User: How does a binder cover greasy side chains when they lie among charged ones? That is the problem posed by this site on archaeal large ribosomal subunit protein uL23, and my binder is a nanobody.

Target: MKRTIILEKVKATEKVVRQIETENVLVFVVDRSISKPEIKKEVENVFDVEVQKVRTHTSKNKKIAYVKLKPEFVAADVATKLGVI

Starting nanobody: EVQVVESGGGLVQPGGSLRLSCAASGFIGSSFNGMLGWYRQAPGNQHERVAIIIADDSTKYPDSVKGRFTISRDNAKNTGYLQMNSLKSEDTAVYYCATLLENSRGRSVLYWGQGTQVTVSS

Folding the sequences together gives this model.
Amino acid sequence: MKRTIILEKVKATEKVVRQIETENVLVFVVDRSISKPEIKKEVENVFDVEVQKVRTHTSKNKKIAYVKLKPEFVAADVATKLGVI
Amino acid sequence: EVQVVESGGGLVQPGGSLRLSCAASGFIGSSFNGMLGWYRQAPGNQHERVAIIIADDSTKYPDSVKGRFTISRDNAKNTGYLQMNSLKSEDTAVYYCATLLENSRGRSVLYWGQGTQVTVSS
Repeated sequence: MKRTIILEKVKATEKVVRQIETENVLVFVVDRSISKPEIKKEVENVFDVEVQKVRTHTSKNKKIAYVKLKPEFVAADVATKLGVI
Repeated sequence: EVQVVESGGGLVQPGGSLRLSCAASGFIGSSFNGMLGWYRQAPGNQHERVAIIIADDSTKYPDSVKGRFTISRDNAKNTGYLQMNSLKSEDTAVYYCATLLENSRGRSVLYWGQGTQVTVSS
């Protein structure tokens, strides 16, 4: 494999669950060096979804990625079926 | 340490079959029950997903392999499988499995194996 992007799921807190439901996002921890385009490509390829937009927030030595799915996907449903929540 | 190891690759003639295995170890709990996927990378730049199985055991395949490849798993053995039938030269690639596993620090991470080579050549 040419490169491996580390995708870590976040703890399913009440806030995270609400964001998944209201914003139609999947939420991951990634390394700080990983760009938004790289996150989009990796998530689309690995999980067979279509990504509308990626937002990131850096905290300490980790980056939190909020991966908004296109409207034809229900992120809460996808997250449950993939085991990412 | 969490490990994911593919095996079962090799050289096969067109029309032949291979069965790949993906053995996971070192994880905690029953985290192997979630998502497991098979991916391949041929000479070129991009991984192609060839099979995915999810928590309710439903499966998906791209048109390029549908009807020829079957993903399965044995949760008691922590092992996933890819049965590849009617192999074609365009199936030649390094095959990788990936699965979401909880490590000893309690973090759930998508782990990838190192890959197994499949070569379809007459």

Expert: It has to fit the nonpolar surface while leaving nearby charges either paired or in water. All structures and binding changes here are computed, and none is confirmed by measurement. Each mutant is compared with the parent, the best design so far. Numbering runs sequentially along each chain, without an antibody scheme.

User: Does the mutant with S to N at position 108 bind less well than the parent?

Expert: Yes, it is predicted to bind less well. In CDR3, S108 rests against the target's K9, and their backbones share a hydrogen bond. The mutant cannot be placed reliably, so the cause is unclear.

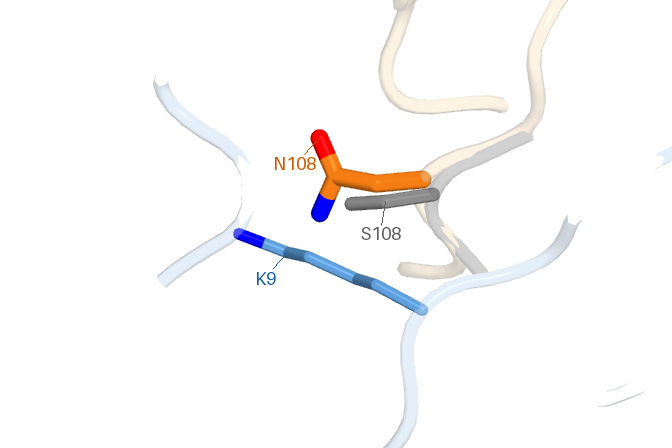
S to N at position 108 beside target K9, with the old side chain gray, the new one orange and target residues blue. Dashes in these pictures mark polar contacts in a single prediction; the text counts only contacts that most of the models share.

User: Does G to S at position 29 leave less affinity?

Expert: Yes, the predicted affinity is lower. This CDR1 glycine has no lasting target contact, and the mutant's pose is uncertain. The loop may need a backbone shape that glycine adopts more easily.

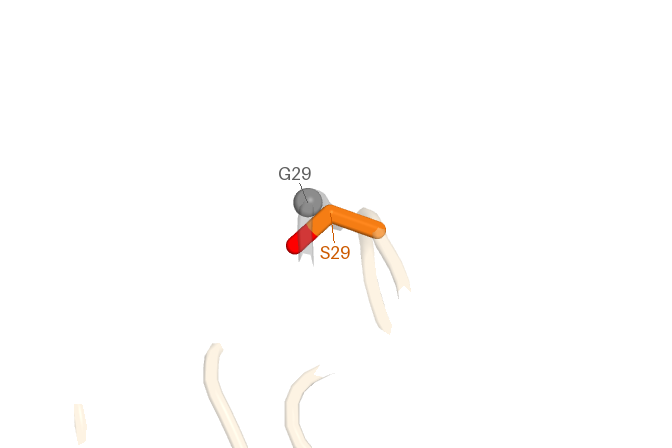
G to S at position 29, with no target residue near enough to draw.

User: What's K to S at position 60 likely to do to binding?

Expert: Likely enhance it, so this becomes the parent. In CDR2, a salt bridge to the target's D48 gives way to a hydrogen bond, and the binder's A55 gains contact with target K81. Serine may satisfy the carboxylate without the cost of immobilizing a long lysine.

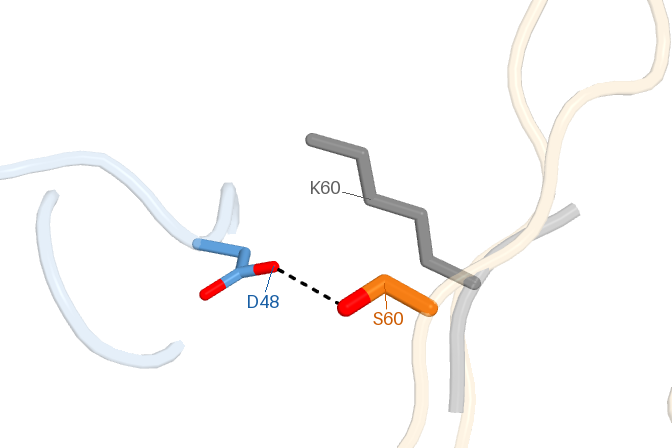
K to S at position 60, beside target D48.

User: Will the target be bound less tightly after R to N at position 107?

Expert: Yes, less tightly, by prediction. Both CDR3 residues touch target E8, and asparagine adds a hydrogen bond to it. Elsewhere, contacts form with target K41 and L82, but the binder's Y96 and W112 lose target M1, which may outweigh those gains.

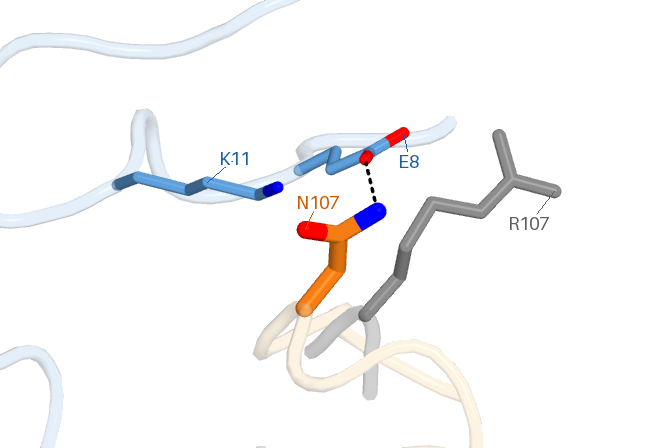
R to N at position 107, with target E8 and K11.

User: With S60 in place, in which direction does S to N at position 108 push binding?

Expert: Downward again in the model. Asparagine keeps serine's contact and backbone hydrogen bond with target K9, and the binder's M35 gains target V46, so the contacts do not explain the drop.

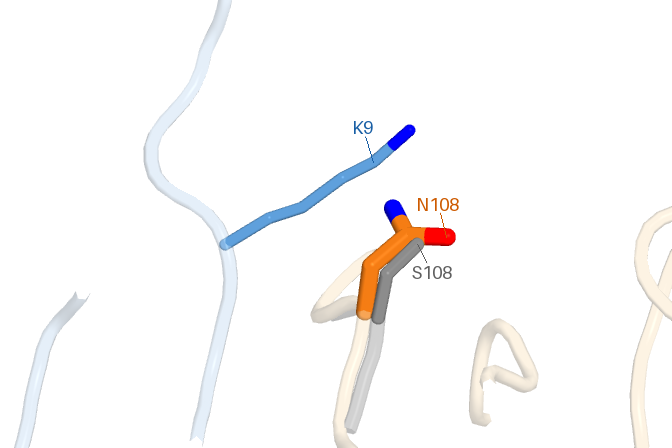
S to N at position 108, beside target K9.

User: Does the mutant with I to F at position 54 bind less well than the parent?

Expert: No, it is predicted to bind better and becomes the parent. In CDR2, isoleucine meets only K81 on the target, while phenylalanine also reaches its helix neighbor L82. The broad ring plausibly buries more nonpolar surface. Elsewhere, the binder's Q46 gains a contact, while A55, Y96 and L100 give up some packing.

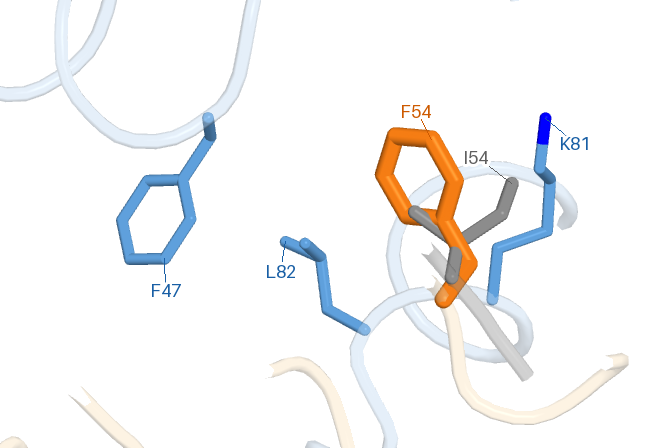
I to F at position 54, with target F47, K81 and L82.

User: Does the mutant with F to N at position 54 retain less affinity?

Expert: Yes, it is expected to retain far less. Asparagine keeps target K81 but loses L82, and a small polar amide is probably a poor cover for this surface.

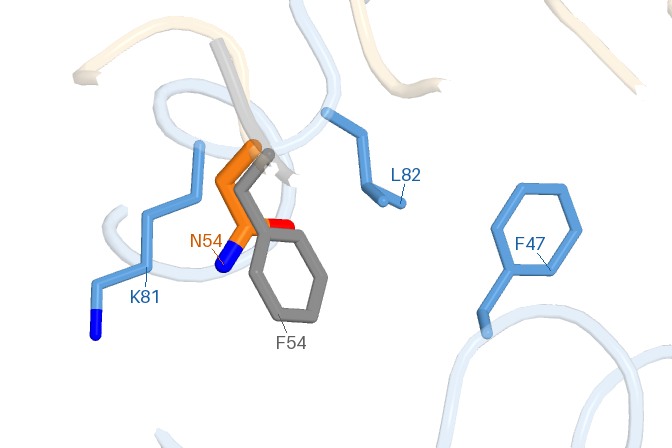
F to N at position 54, near target F47, K81 and L82.

User: What's F to Y at position 54 likely to do?

Expert: Likely little or nothing, so F54 stays. Tyrosine lies against target K81 and L82 as phenylalanine does, and the binder's W112 picks up target K2. The ring seems to do the work, with the hydroxyl tolerated.

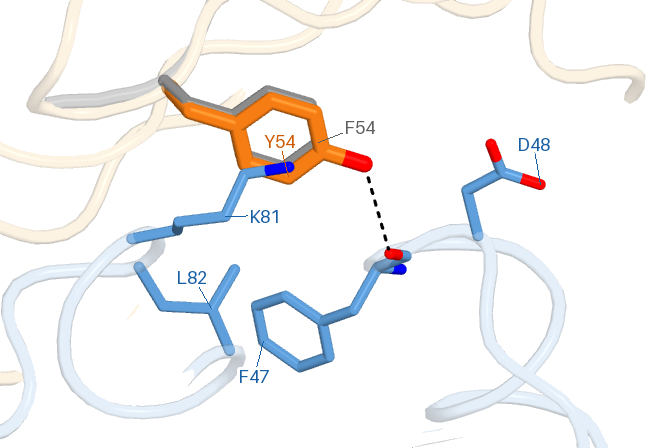
F to Y at position 54, with target F47, D48, K81 and L82.

User: Will the target be held less tightly after V to E at position 109?

Expert: Yes, the computed binding is weaker. This CDR3 valine leans on target E8, whereas glutamate finds no stable partner. Repulsion between the carboxylates is a plausible cause.

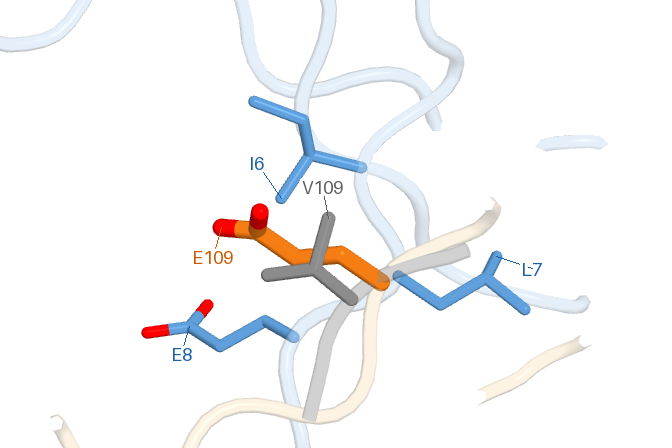
V to E at position 109, with target I6, L7 and E8.

User: Which way does F to M at position 54 push binding?

Expert: Downward, according to the prediction. Methionine still touches target K81 and L82, so reaching them is apparently not enough. A flat, rigid ring may fit better than a flexible chain.

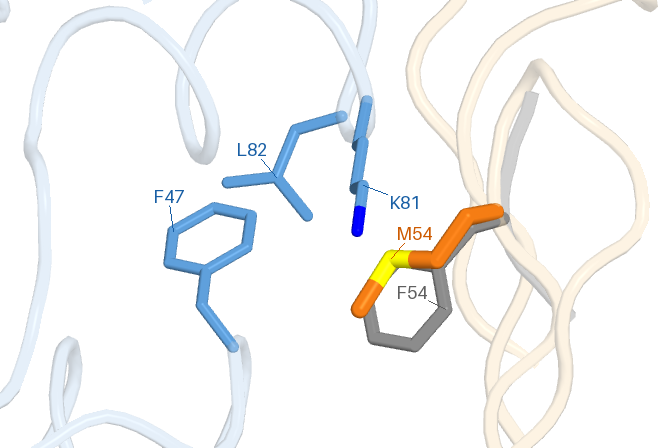
F to M at position 54, beside target F47, K81 and L82.

User: Does the mutant with A to T at position 55 and S to Y at position 108 bind less well?

Expert: No, about as well in the model, so neither substitution is kept. In CDR2, threonine retains alanine's backbone hydrogen bond to target K81 and adds packing there, plus hydrogen bonds to the backbone of target T80 and K81. Tyrosine preserves serine's contacts with target K9, while the binder's Q46 loses target K41. The substitutions could each be neutral or could cancel.

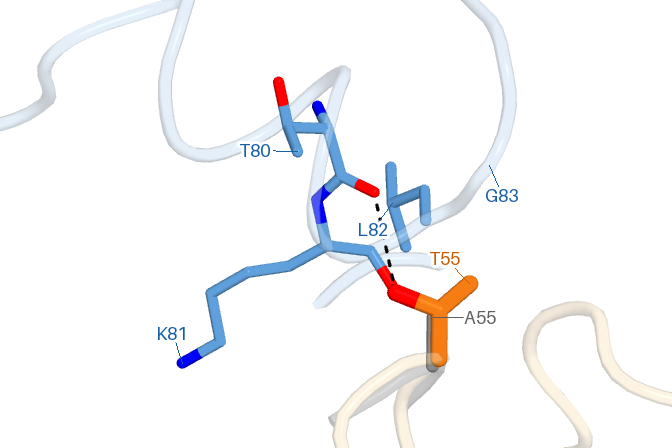
A to T at position 55, with target T80, K81, L82 and G83.

User: Does F to D at position 54 leave less affinity?

Expert: Yes, far less is predicted. No trustworthy pose emerges, but replacing the ring against target K81 and L82 with a carboxylate probably sacrifices nonpolar burial, despite the nearby lysine.

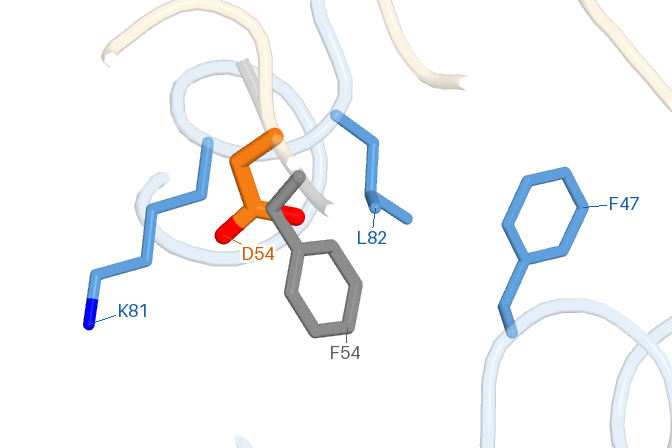
F to D at position 54, with target F47, K81 and L82.

User: What's R to K at position 107 likely to do?

Expert: Likely nothing much, and the parent stands. Here arginine forms a salt bridge with target E8 but also sits near the positive target K62. Lysine makes no persistent contact, so an attraction and a repulsion may disappear together.

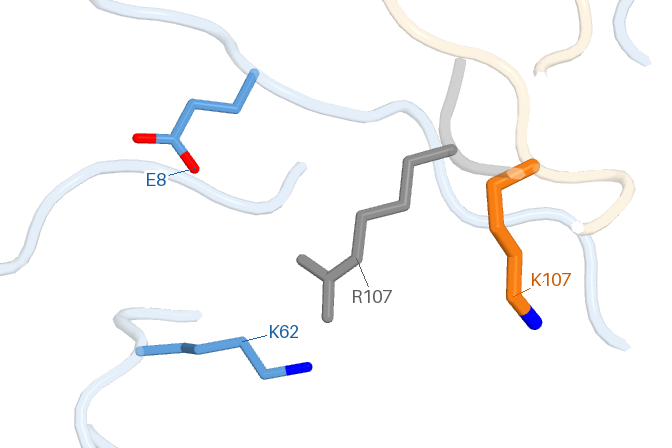
R to K at position 107, with target E8 and K62.

User: Will the target be bound less tightly after M to W at position 35?

Expert: Yes, less tightly in the prediction. This CDR1 methionine nestles against target F47 and L82. Tryptophan also reaches target V46, but the backbone hydrogen bond to L82 disappears, as do those from the binder's R49 to target N45. The bulky ring may wedge the surfaces apart.

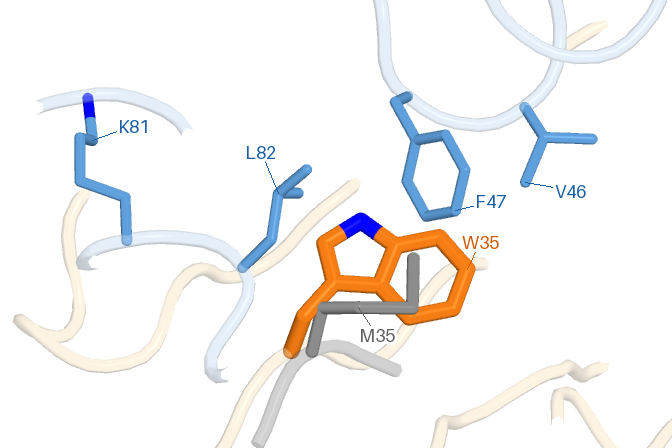
M to W at position 35, with target V46, F47, K81 and L82.

User: In which direction do L to I at position 100 and R to D at position 107 together push binding?

Expert: Sharply upward, by prediction, making this the parent. In CDR3, leucine only grazes target L82 and V84, whereas isoleucine settles against both and F47. Aspartate trades arginine's salt bridge with target E8 for one with K9 and removes the positive charge near target K62. The binder's A55 also regains packing against target K81. Closer fit and better charge matching may both help, but neither substitution is tested alone.

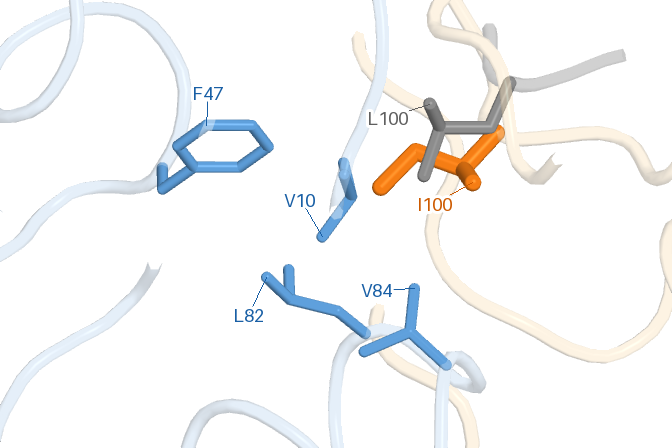
L to I at position 100, with target V10, F47, L82 and V84.

User: Does the mutant with S to T at position 58 and V to I at position 109 bind less well?

Expert: No, it is expected to bind about as well, so the parent stays. In CDR2, threonine just brushes target K81, as serine does. Isoleucine makes firmer contact with target K9, where valine skims E8 and K9, but the pair brings no evident benefit.

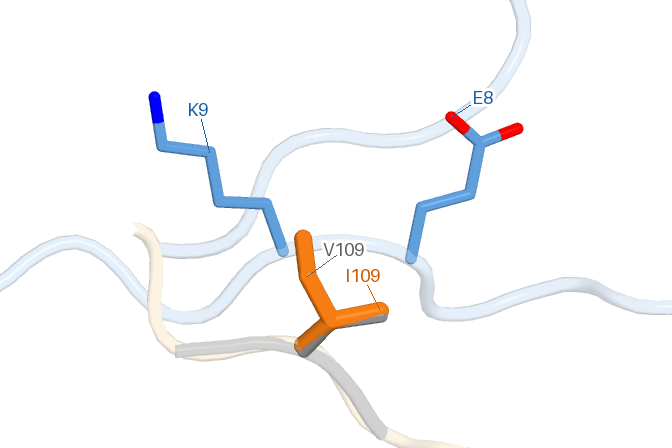
V to I at position 109, beside target E8 and K9.

User: Which design is best overall?

Expert: The one carrying S60, F54, I100 and D107, which is predicted to bind far better than the start and has a confidently modelled interface.

Its sequence: EVQVVESGGGLVQPGGSLRLSCAASGFIGSSFNGMLGWYRQAPGNQHERVAIIFADDSTSYPDSVKGRFTISRDNAKNTGYLQMNSLKSEDTAVYYCATILENSRGDSVLYWGQGTQVTVSS

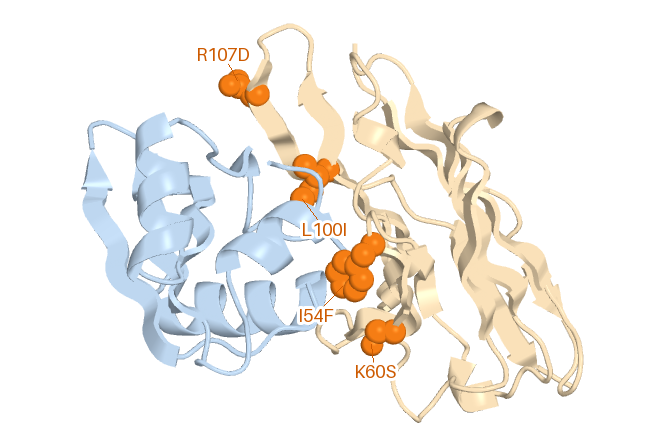
The final complex, with the target pale blue, the binder pale orange and side chains that differ from the start as orange spheres.

User: What does this target want from a binder?

Expert: The predictions favor snug nonpolar cover over target F47, K81, L82 and V84, using an aromatic ring at binder position 54, methionine at 35 and isoleucine at 100. Among the charges, they favor serine at 60 facing target D48 and aspartate at 107 facing target K9, though I100 and D107 are supported only as a pair. The binder's S108 and L110 bond backbone to backbone with the target strand at V10 and E8. Its framework contributes too, through residues never varied here: Y39 and W112 meet target V46, and R49 pairs with target D48.

In the binder, the predictions argue against small polar or flexible side chains at 54, tryptophan at 35, glutamate at 109, asparagine at 107 or 108, and serine at 29. They also show that an added contact need not improve binding, so judge each substitution by the whole interface.